# Design review: a nanobody against a BspA family leucine-rich repeat protein

The site poses a mixed chemical problem. Aromatic and aliphatic side chains offer a greasy surface to cover, but the loops around them expose backbone polar groups and many lysines and arginines. A binder must bury the first without stranding the second.

The target is a BspA family leucine-rich repeat surface protein from *Mycoplasma capricolum*, possibly one domain of it. The binder is a nanobody, a single-domain antibody. Structures and binding outcomes here were all computed; none was measured in a laboratory. Residues are numbered sequentially along each chain shown.

Target sequence: PKEIKSLRNAFANRFEHHKEVTGFETWDTSEIIDMSYTFYNNETINVDLSSWKTDKVTNMQGMFKNAIKFNNNGKPLSWNTTKVT

Starting nanobody: EVQLVESGGGLVQAGGSLRLFCAASGFTVSDYNMAWLRQAPGKRREWVALINEAGETLYADSVKDRFTISRDNAKNTVSLQMNSLKPEDTAIYFCARTSKDDPGLWGQGTQVTVSS

A model of the two together, with the target as the first chain:
């Protein structure tokens, strides 16, 4: 099976009626390399993403650009970003 | 002009299987992230499965190893094979398209009901 490596654009943009779509915060991101624009222009996101594993991520360009509600559900976010360029 | 139409839902007993289909028009499915979402009664809509432009897939833990998302580029469709169904899989299932450049889009949904 091919391990997913990119969440580029995966949860980008707004859906109709500003409805939040959830559940992804617990998904296994341990093999992801590219998180560019993952939540770009996602105006409803504000969930705790602390369980996401970012050890292999190299690109977070624009990941939260225009994600106007995002505050990691009020909790500190402490991702490993040592490989991000 | 841009449209997603889901089909294949129905009533099935626990342990059974269904295959859902999503017909896309107005765009090419392989140019986007495509996904299946679901919404159970009284619950928020949740991400179930995703297939990215490269054809790589990721699943919610609750459906992993039971559901398979796939894409048929020649027919411009996305499908969800659902095996070992459980009553908690009962929901309206939506096909979705996401992109940095275009608004998120989902169809009208197809009902899946799993009886015990």
């Amino acid at each position: 099976p091919k391990e997913i490596k990119s969440l580029r654009n995966a949860f980008a943009n707004r859906f109709e009626h500003h409805k939040e779509v959830t559940g992804f915060e617990t998904w296994d991101t341990s093999e992801i390399i590219d998180m560019s624009y993952t939540f770009y222009n996602n105006e409803t996101i504000n969930v705790d993403l602390s369980s996401w594993k970012t050890d292999k991520v190299t690109n977070m360009q624009g990941m939260f650009k225009n994600a106007i509600k995002f505050n990691n559900n009020g909790k500190p976010l402490s991702w490993n970003t040592t490989k991000v360029t | 002009e841009v449209q997603l139409v889901e089909s294949g839902g129905g009533l099935v007993q626990a342990g059974g299987s269904l295959r859902l289909f999503c017909a896309a028009s107005g765009f090419t499915v392989s140019d986007y992230n495509m996904a299946w979402l679901r919404q159970a009664p009284g619950k928020r809509r949740e991400w179930v499965a995703l297939i990215n432009e490269a054809g790589e897939t990721l699943y919610a833990d609750s459906v992993k190893d039971r559901f398979t998302i796939s894409r048929d580029n020649a027919k411009n469709t996305v499908s969800l094979q659902m095996n070992s169904l459980k009553p908690e899989d009962t929901a309206i299932y939506f096909c979705a398209r996401t992109s940095k450049d275009d608004p998120g889009l989902w169809g009208q949904g197809t009902q899946v009901t799993v009886s015990s």

In the starting model, framework Trp47 covered target Phe11, Phe15, Val21, Phe24 and Trp27, while binder Arg44 formed a salt bridge with target Glu20. CDR2 lay along target Lys2 to Ser6 and reached Trp27. CDR3 followed the target loop from Asn9 to Phe15. Each round below tested mutations on the parent, meaning the best design so far.

## Round 1: Y59W/P103L

Tyr59, in CDR2, only grazed target Trp27, and Pro103, in CDR3, lightly met target Asn13 and Arg14. The mutations brought a larger aromatic ring and a flexible greasy chain. The variant was inferior by the score, so the start remained the parent. Leu103 now rested on target Phe15, but Trp59 touched no more than Tyr59 had. Gly104 lost its backbone pairing with target Arg14, and Thr98 lost a hydrogen bond to Asn9. The added greasy contact perhaps did not repay those polar losses.

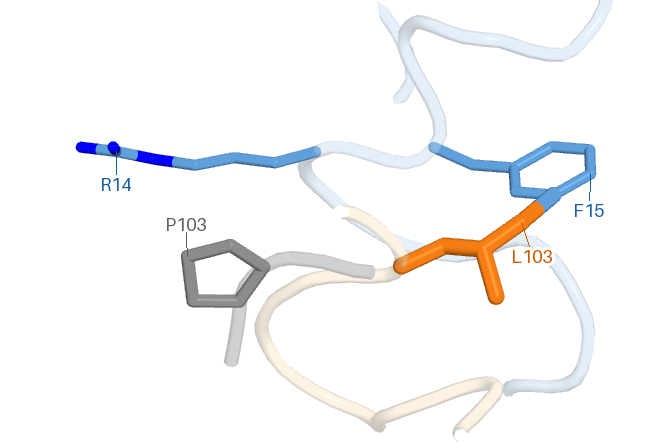
P103L near target Arg14 and Phe15, with the old side chain in gray, the new one in orange and target residues in blue. The close-ups each come from a single predicted structure, whose polar contacts are dashed; only those that persist from model to model count as bonds in the text.

## Round 2: T57R/G104L

Thr57 in CDR2 made slight contact with target Ile4. Gly104 in CDR3 paired backbone to backbone with target Arg14. The mutations added a positive charge at one site and a greasy side chain at the other. Predicted binding was weaker, and the parent stood. Arg57 made only passing contact with target Lys2 and Ile4; Leu104 covered Arg14 and His18 but lost the backbone pairing. A likely handicap was placing arginine beside a lysine of like charge.

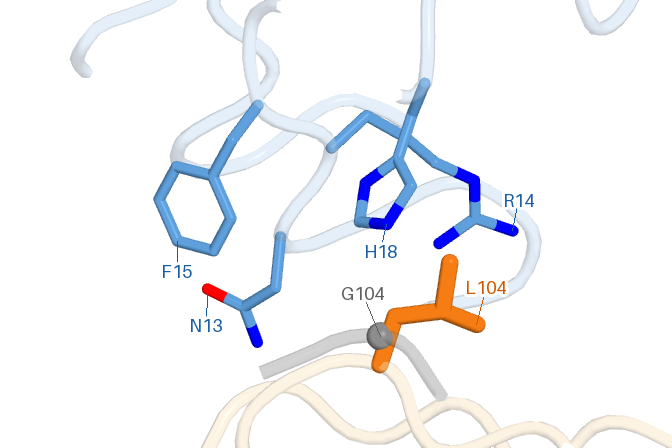
G104L beside target Asn13, Arg14, Phe15 and His18.

## Round 3: K100M/G104P

Lys100 in CDR3 lay against target Asn9, Tyr37 and Tyr40, and its backbone hydrogen-bonded to Asn13. Gly104 still had its pairing with target Arg14. The pair of mutations removed a charge and stiffened the loop. The score was essentially unchanged, and the parent was kept. Met100 held the tyrosines and the bond to Asn13 but left Asn9. Pro104 packed against Asn13, Arg14 and Phe15 without the old pairing. New packing may have offset the lost hydrogen bonds.

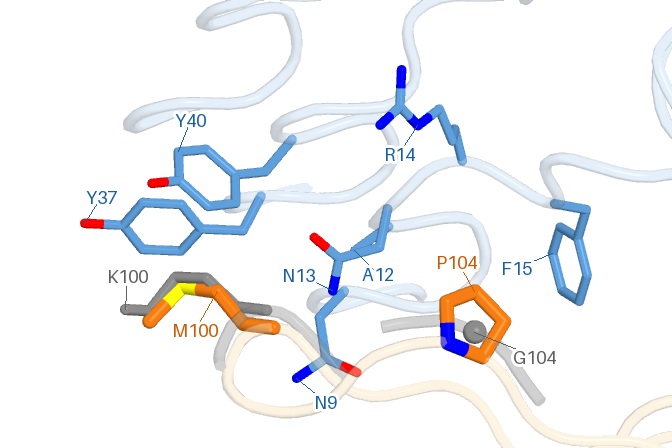
K100M/G104P around target Asn9, Ala12, Asn13, Arg14, Phe15, Tyr37 and Tyr40.

## Round 4: Y59L/D102E

Tyr59 brushed target Trp27, while the backbone of Asp102 in CDR3 hydrogen-bonded to target Asn13. The mutations replaced an aromatic ring with an aliphatic chain and lengthened an acid. Predicted binding was about level with the parent, which stayed in place. Leu59 still only brushed Trp27, and Glu102 kept the bond to Asn13. Since that bond comes from the backbone, a longer side chain of the same charge would be expected to matter little.

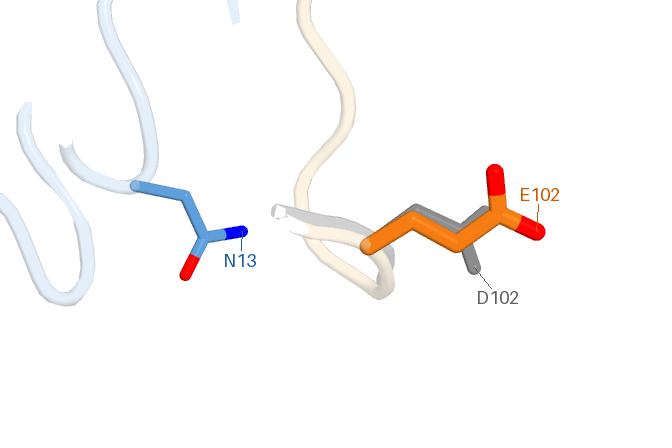
D102E beside target Asn13.

## Round 5: L50Y/E56N

Leu50 in CDR2 sat lightly among target Ile4, Ala10, Phe11 and Trp27. Glu56, also in CDR2, packed along Lys2, Ile4 and Lys5, its side chain hydrogen-bonding to the backbone of Lys5. The mutations put a bulky phenol at the first site and a neutral amide at the second. The variant was far inferior by the score and was dropped. The model could not place it reliably, so its contacts cannot be read. Losing a negative charge between two lysines is one plausible cost.

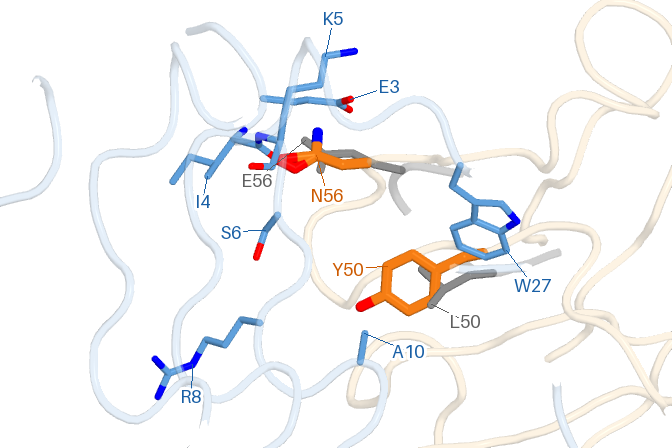
L50Y/E56N near target Glu3, Ile4, Lys5, Ser6, Arg8, Ala10 and Trp27.

## Round 6: T98S/L105V

The Thr98 side chain, in CDR3, hydrogen-bonded to the backbone of target Asn9 and Ala10 and packed on Phe15. Nearby Leu105 touched Phe15 lightly. Both mutations trimmed the side chain while keeping its general character. The result was a near tie, and the parent was retained. Ser98 made only loose contact with Asn9, Ala10 and Ala12, Val105 behaved like Leu105, and Trp47 let go of Phe15. Leu50 settled more firmly on Trp27, yet the contacts do not really explain why the score held.

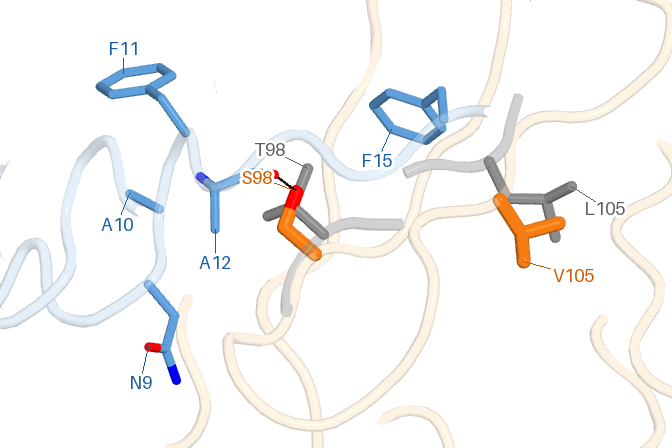
T98S/L105V near target Asn9, Ala10, Phe11, Ala12 and Phe15.

## Round 7: L50R/N52Y

Leu50 again faced its greasy target neighbors, and the side chain of Asn52 in CDR2 hydrogen-bonded to the backbone of target Ser6. The mutations introduced a long positive chain and a bulky aromatic. Predicted binding was much weaker, and the parent did not change. No dependable pose came out, so new contacts are unknown. A charged arginine probably suits the surroundings of Ile4, Phe11 and Trp27 poorly.

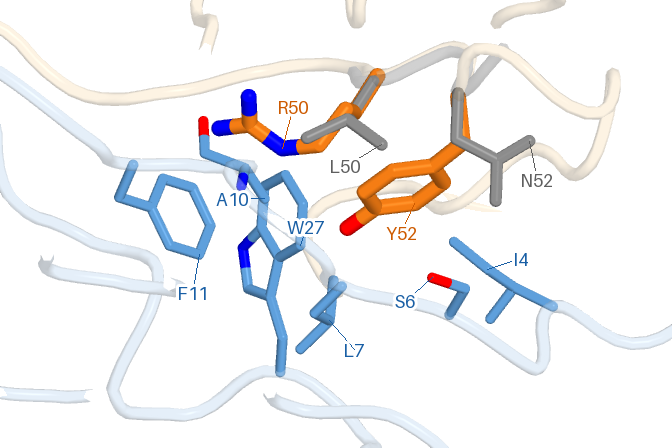
L50R/N52Y near target Ile4, Ser6, Leu7, Ala10, Phe11 and Trp27.

## Round 8: L50V/A96I

Here Leu50 became a shorter aliphatic residue, and Ala96 in CDR3, which packed on target Phe15, became a larger one. The variant was inferior by the score and was not adopted. Val50 rested on Trp27, but Ile96 met Arg14 instead of Phe15. Trp47 also left Phe15, Lys100 left Asn9, and Gly104 lost its pairing with Arg14. The extra bulk at position 96 may have disturbed the neighboring contacts, though the two mutations cannot be separated.

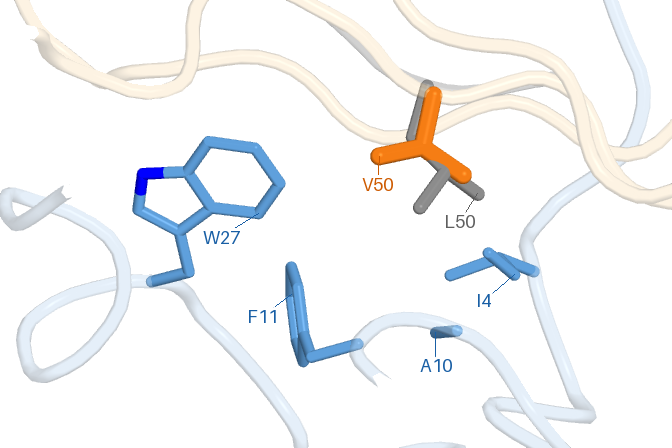
L50V near target Ile4, Ala10, Phe11 and Trp27.

## Round 9: T98D/K100D

Thr98 held the backbone of target Asn9 and Ala10, and Lys100 reached Asn9, Tyr37 and Tyr40. Both became short acids. Predicted binding was far weaker, and the parent stayed as it was. The variant had no trustworthy placement. One possible cause is the charge at position 98, which had packed on an aromatic ring; the pair leaves the cost at each site unresolved.

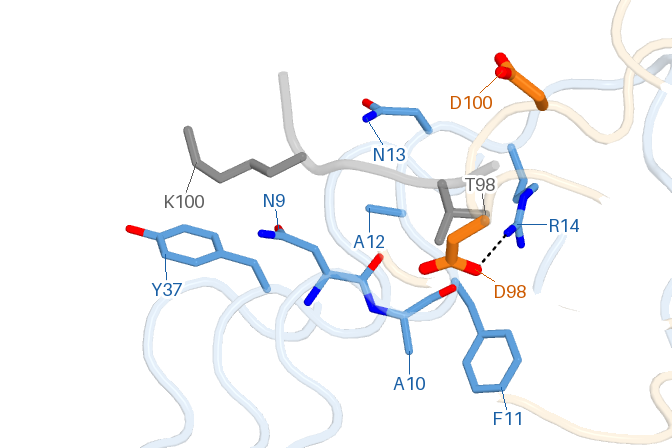
T98D/K100D near target Asn9, Ala10, Phe11, Ala12, Asn13, Arg14 and Tyr37.

## Round 10: N52Q/K100W

Asn52, bonded through its side chain to the backbone of target Ser6, was lengthened by one carbon with its amide kept. Lys100, lying against Asn9 and the two tyrosines, became a large aromatic. The score fell a long way, leaving the parent untouched. Again the predicted pose was too uncertain to interpret. Greater size at both positions may have been hard to accommodate.

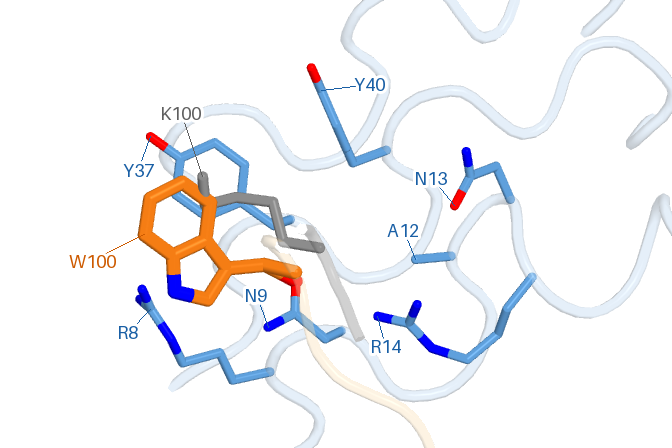
K100W near target Arg8, Asn9, Ala12, Asn13, Arg14, Tyr37 and Tyr40.

## Round 11: E56L/Y59D

Glu56 lay between target Lys2 and Lys5 with its hydrogen bond to the Lys5 backbone, and Tyr59 skimmed Trp27. The mutations made the acid greasy and the aromatic acidic. The variant was far inferior by the score, so the parent held. Its interface could not be modelled with confidence. Leucine can neither offset the lysines' charge nor hydrogen-bond through its side chain, a likely part of the loss.

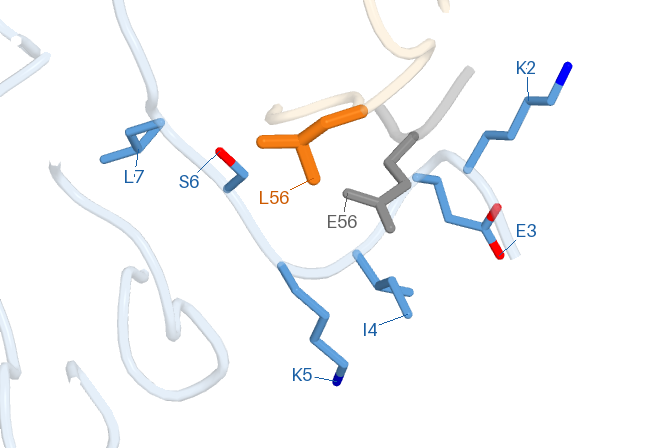
E56L near target Lys2, Glu3, Ile4, Lys5, Ser6 and Leu7.

## Round 12: E56N/P103Q

Glu56, with the same lysine contacts, became a neutral amide, and Pro103, close to target Asn13 and Arg14, became a longer polar residue. Predicted binding was weaker, and the start was still the parent. The pose was too unsure to show what either new residue touched. Asparagine can hydrogen-bond but carries no charge, which may again be a disadvantage beside lysines.

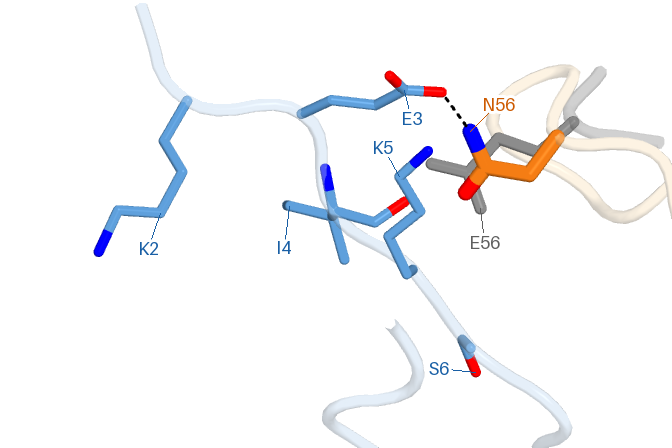
E56N near target Lys2, Glu3, Ile4, Lys5 and Ser6.

## Round 13: S99E/K100E

Ser99 in CDR3 offered its backbone to target Asn13, as did Lys100, whose side chain also lay against Asn9, Tyr37 and Tyr40. The mutations made both residues glutamate. The variant was superior by the score and became the new parent. Glu99 packed on Asn9, and Glu100 paired backbone to backbone with Ala12 and Asn13. Leu50 gained Trp27 and Thr98 gained Phe11, though Trp47 and Ala96 lost Phe15. Negative charge may suit this arginine-bearing side of the target, but round 9 shows that acid here is not sufficient.

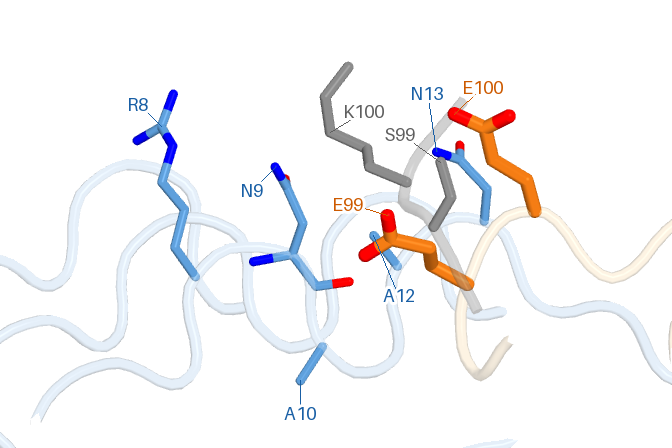
S99E/K100E near target Arg8, Asn9, Ala10, Ala12 and Asn13.

## Round 14: L58A/Y59W

In the glutamate-bearing parent, Leu58 in CDR2 packed on target Ile4 and Trp27, while Tyr59 hardly met Trp27. The mutations shrank the first residue and enlarged the second. The variant was far superior by the score and became the parent. Ala58 kept both contacts, Trp59 packed on Glu3, and Thr57 gained backbone pairing with Ile4. Glu56 stopped packing on Lys5 but kept its hydrogen bond. The smaller alanine may have made room for tryptophan, which had gained nothing beside Leu58 in round 1.

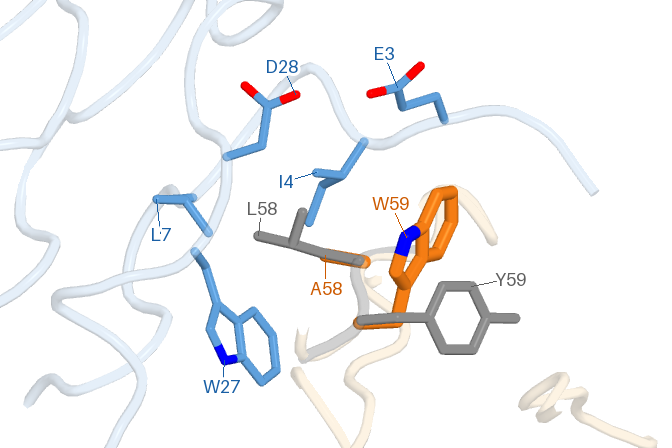
L58A/Y59W near target Glu3, Ile4, Leu7, Trp27 and Asp28.

## Round 15: W59Y/T98S

Trp59 now packed on target Glu3. Thr98 bonded to the Ala10 backbone, packed on Phe11 and used its own backbone to reach Arg14. The mutations restored tyrosine and removed a methyl group. Predicted binding was weaker, and the parent was kept. Ser98 held all of those contacts, whereas Tyr59 fell back to a faint touch on Trp27. Binder Lys64 gained a salt bridge with Glu3, but Asp101 lost hydrogen bonds to Asn13 and Phe15. The smaller ring's shorter reach fits the result without proving the cause.

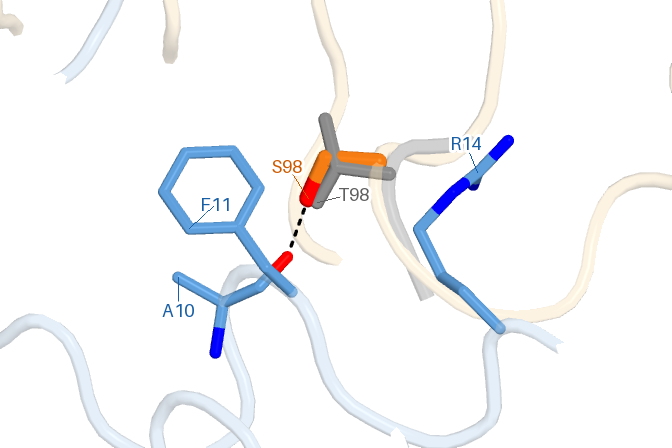
T98S near target Ala10, Phe11 and Arg14.

## Round 16: D101E/P103A

Asp101 in CDR3 paired with the backbone of target Asn13, packed on Arg14 and His18, and bonded through its side chain to the Phe15 backbone. Pro103 grazed His18. The mutations lengthened the acid and reduced the proline to alanine. The variant was inferior by the score, so the parent stood. Glu101 kept no lasting target contact, although Ala103 packed on His18. The same charge on a longer chain apparently did not fit as well.

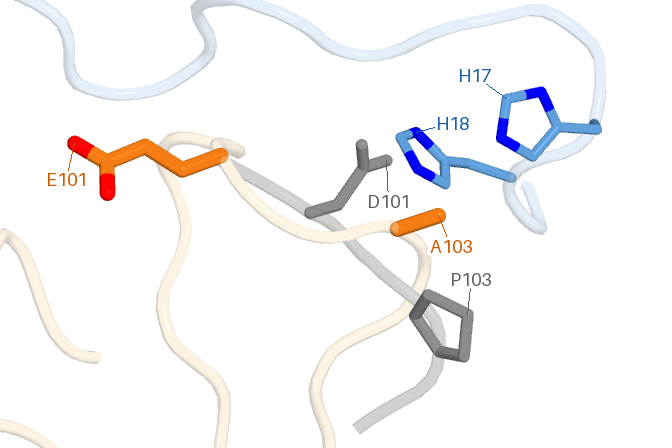
D101E/P103A near target His17 and His18.

## Round 17: A54F/E99S

Ala54 in CDR2 had no steady target contact; Glu99 packed on target Asn9 and Ala12. The mutations added a large aromatic and restored serine. Predicted binding was much weaker, and the parent was unchanged. Phe54 packed on Ser6, while Ser99 kept Asn9 but lost Ala12. Glu100 lost its backbone pairing with Ala12 and Asn13, and Thr98 left Phe11. Serine's smaller, uncharged side chain may have supported this loop less well, though Phe54 could share the blame.

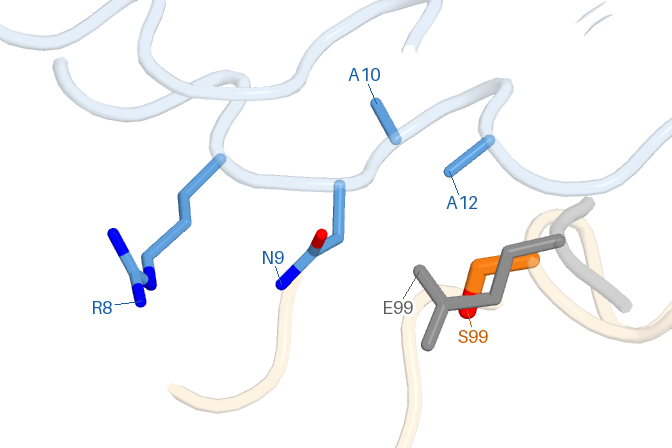
E99S near target Arg8, Asn9, Ala10 and Ala12.

## Round 18: L50S/R97S

Leu50 now packed firmly on target Trp27, and Arg97 in CDR3 touched Arg14 only in passing. Both became small and polar. The score dropped sharply, and the parent remained in place. The model gave no believable arrangement for the variant. Serine offers far less greasy surface to Trp27 than leucine, a probable weakness, but the effect of R97S is not isolated.

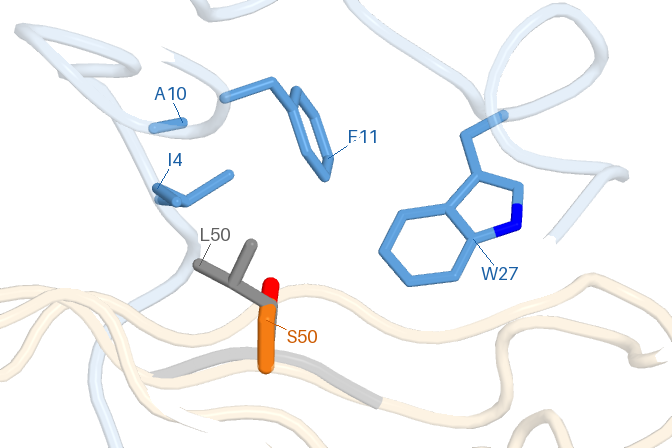
L50S near target Ile4, Ala10, Phe11 and Trp27.

## Round 19: E56D/E99S

Glu56 packed on target Lys2 and Ile4 and held the Lys5 backbone, while Glu99 covered Asn9 and Ala12. The mutations shortened one acid and replaced the other with serine. The variant was far inferior by the score and was rejected. Asp56 kept Lys2 and Ile4 but lost the bond to Lys5; Ser99 returned to a backbone bond with Asn13. Asn52 also lost its bond to Ser6. Aspartate's shorter reach is a reasonable explanation at position 56, but not a separate verdict on it.

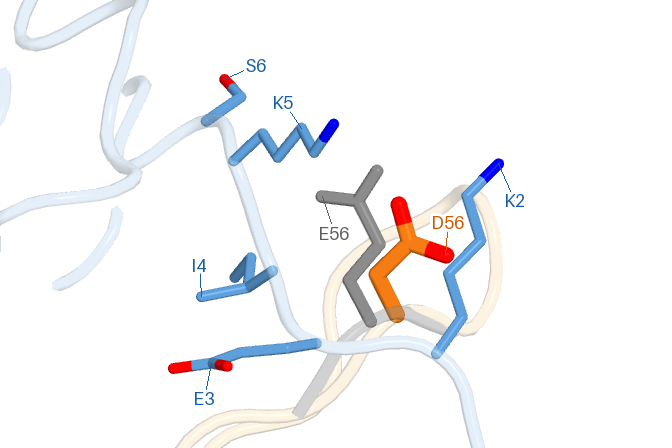
E56D near target Lys2, Glu3, Ile4, Lys5 and Ser6.

## The best design

The best design overall was the round 14 variant, which carries L58A/Y59W/S99E/K100E relative to the start. It was far superior to the start by the score, with a confidently modelled interface.

Final nanobody: EVQLVESGGGLVQAGGSLRLFCAASGFTVSDYNMAWLRQAPGKRREWVALINEAGETAWADSVKDRFTISRDNAKNTVSLQMNSLKPEDTAIYFCARTEEDDPGLWGQGTQVTVSS

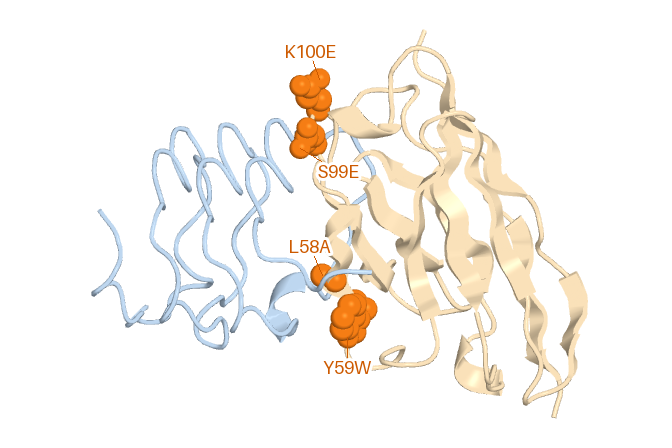
The whole final complex, with the target in pale blue, the binder in pale orange and the side chains that differ from the start as orange spheres.

## What this target wants from a binder

The predictions favor a greasy center. Trp47 covers target Phe11, Val21, Phe24 and Trp27, and Leu50 supports it at Trp27. Tyrosine, arginine, valine and serine at position 50 all came with losses, so leucine looks the safest choice, although every test included a second mutation.

Around that center, CDR2 needs precise polar contacts. Glutamate at position 56 suits Lys2 and the Lys5 backbone; asparagine, leucine and aspartate all appeared in weaker variants. Asn52 is best kept for Ser6, since neither tyrosine nor glutamine was tolerated in the pairs tried. Small Ala58 beside broad Trp59 is favored as a combination. Tryptophan next to Leu58 brought no such gain.

In CDR3, Glu99 and Glu100 are favored together near Asn9, Ala12 and Asn13. Restoring Ser99 accompanied large losses twice, with different partners. Position 100 is less settled: methionine was tolerated in one pair, while aspartate and tryptophan appeared in failed ones. Asp101 should probably stay, because its longer relative lost its contacts. Thr98 can perhaps become serine, but aspartate there is a risk.

The main things to avoid are charge or small polar groups at position 50, loss of the acid at position 56, and added positive charge near Lys2. These remain predicted preferences, most of them drawn from paired mutations, and single mutations would be the clearest next test.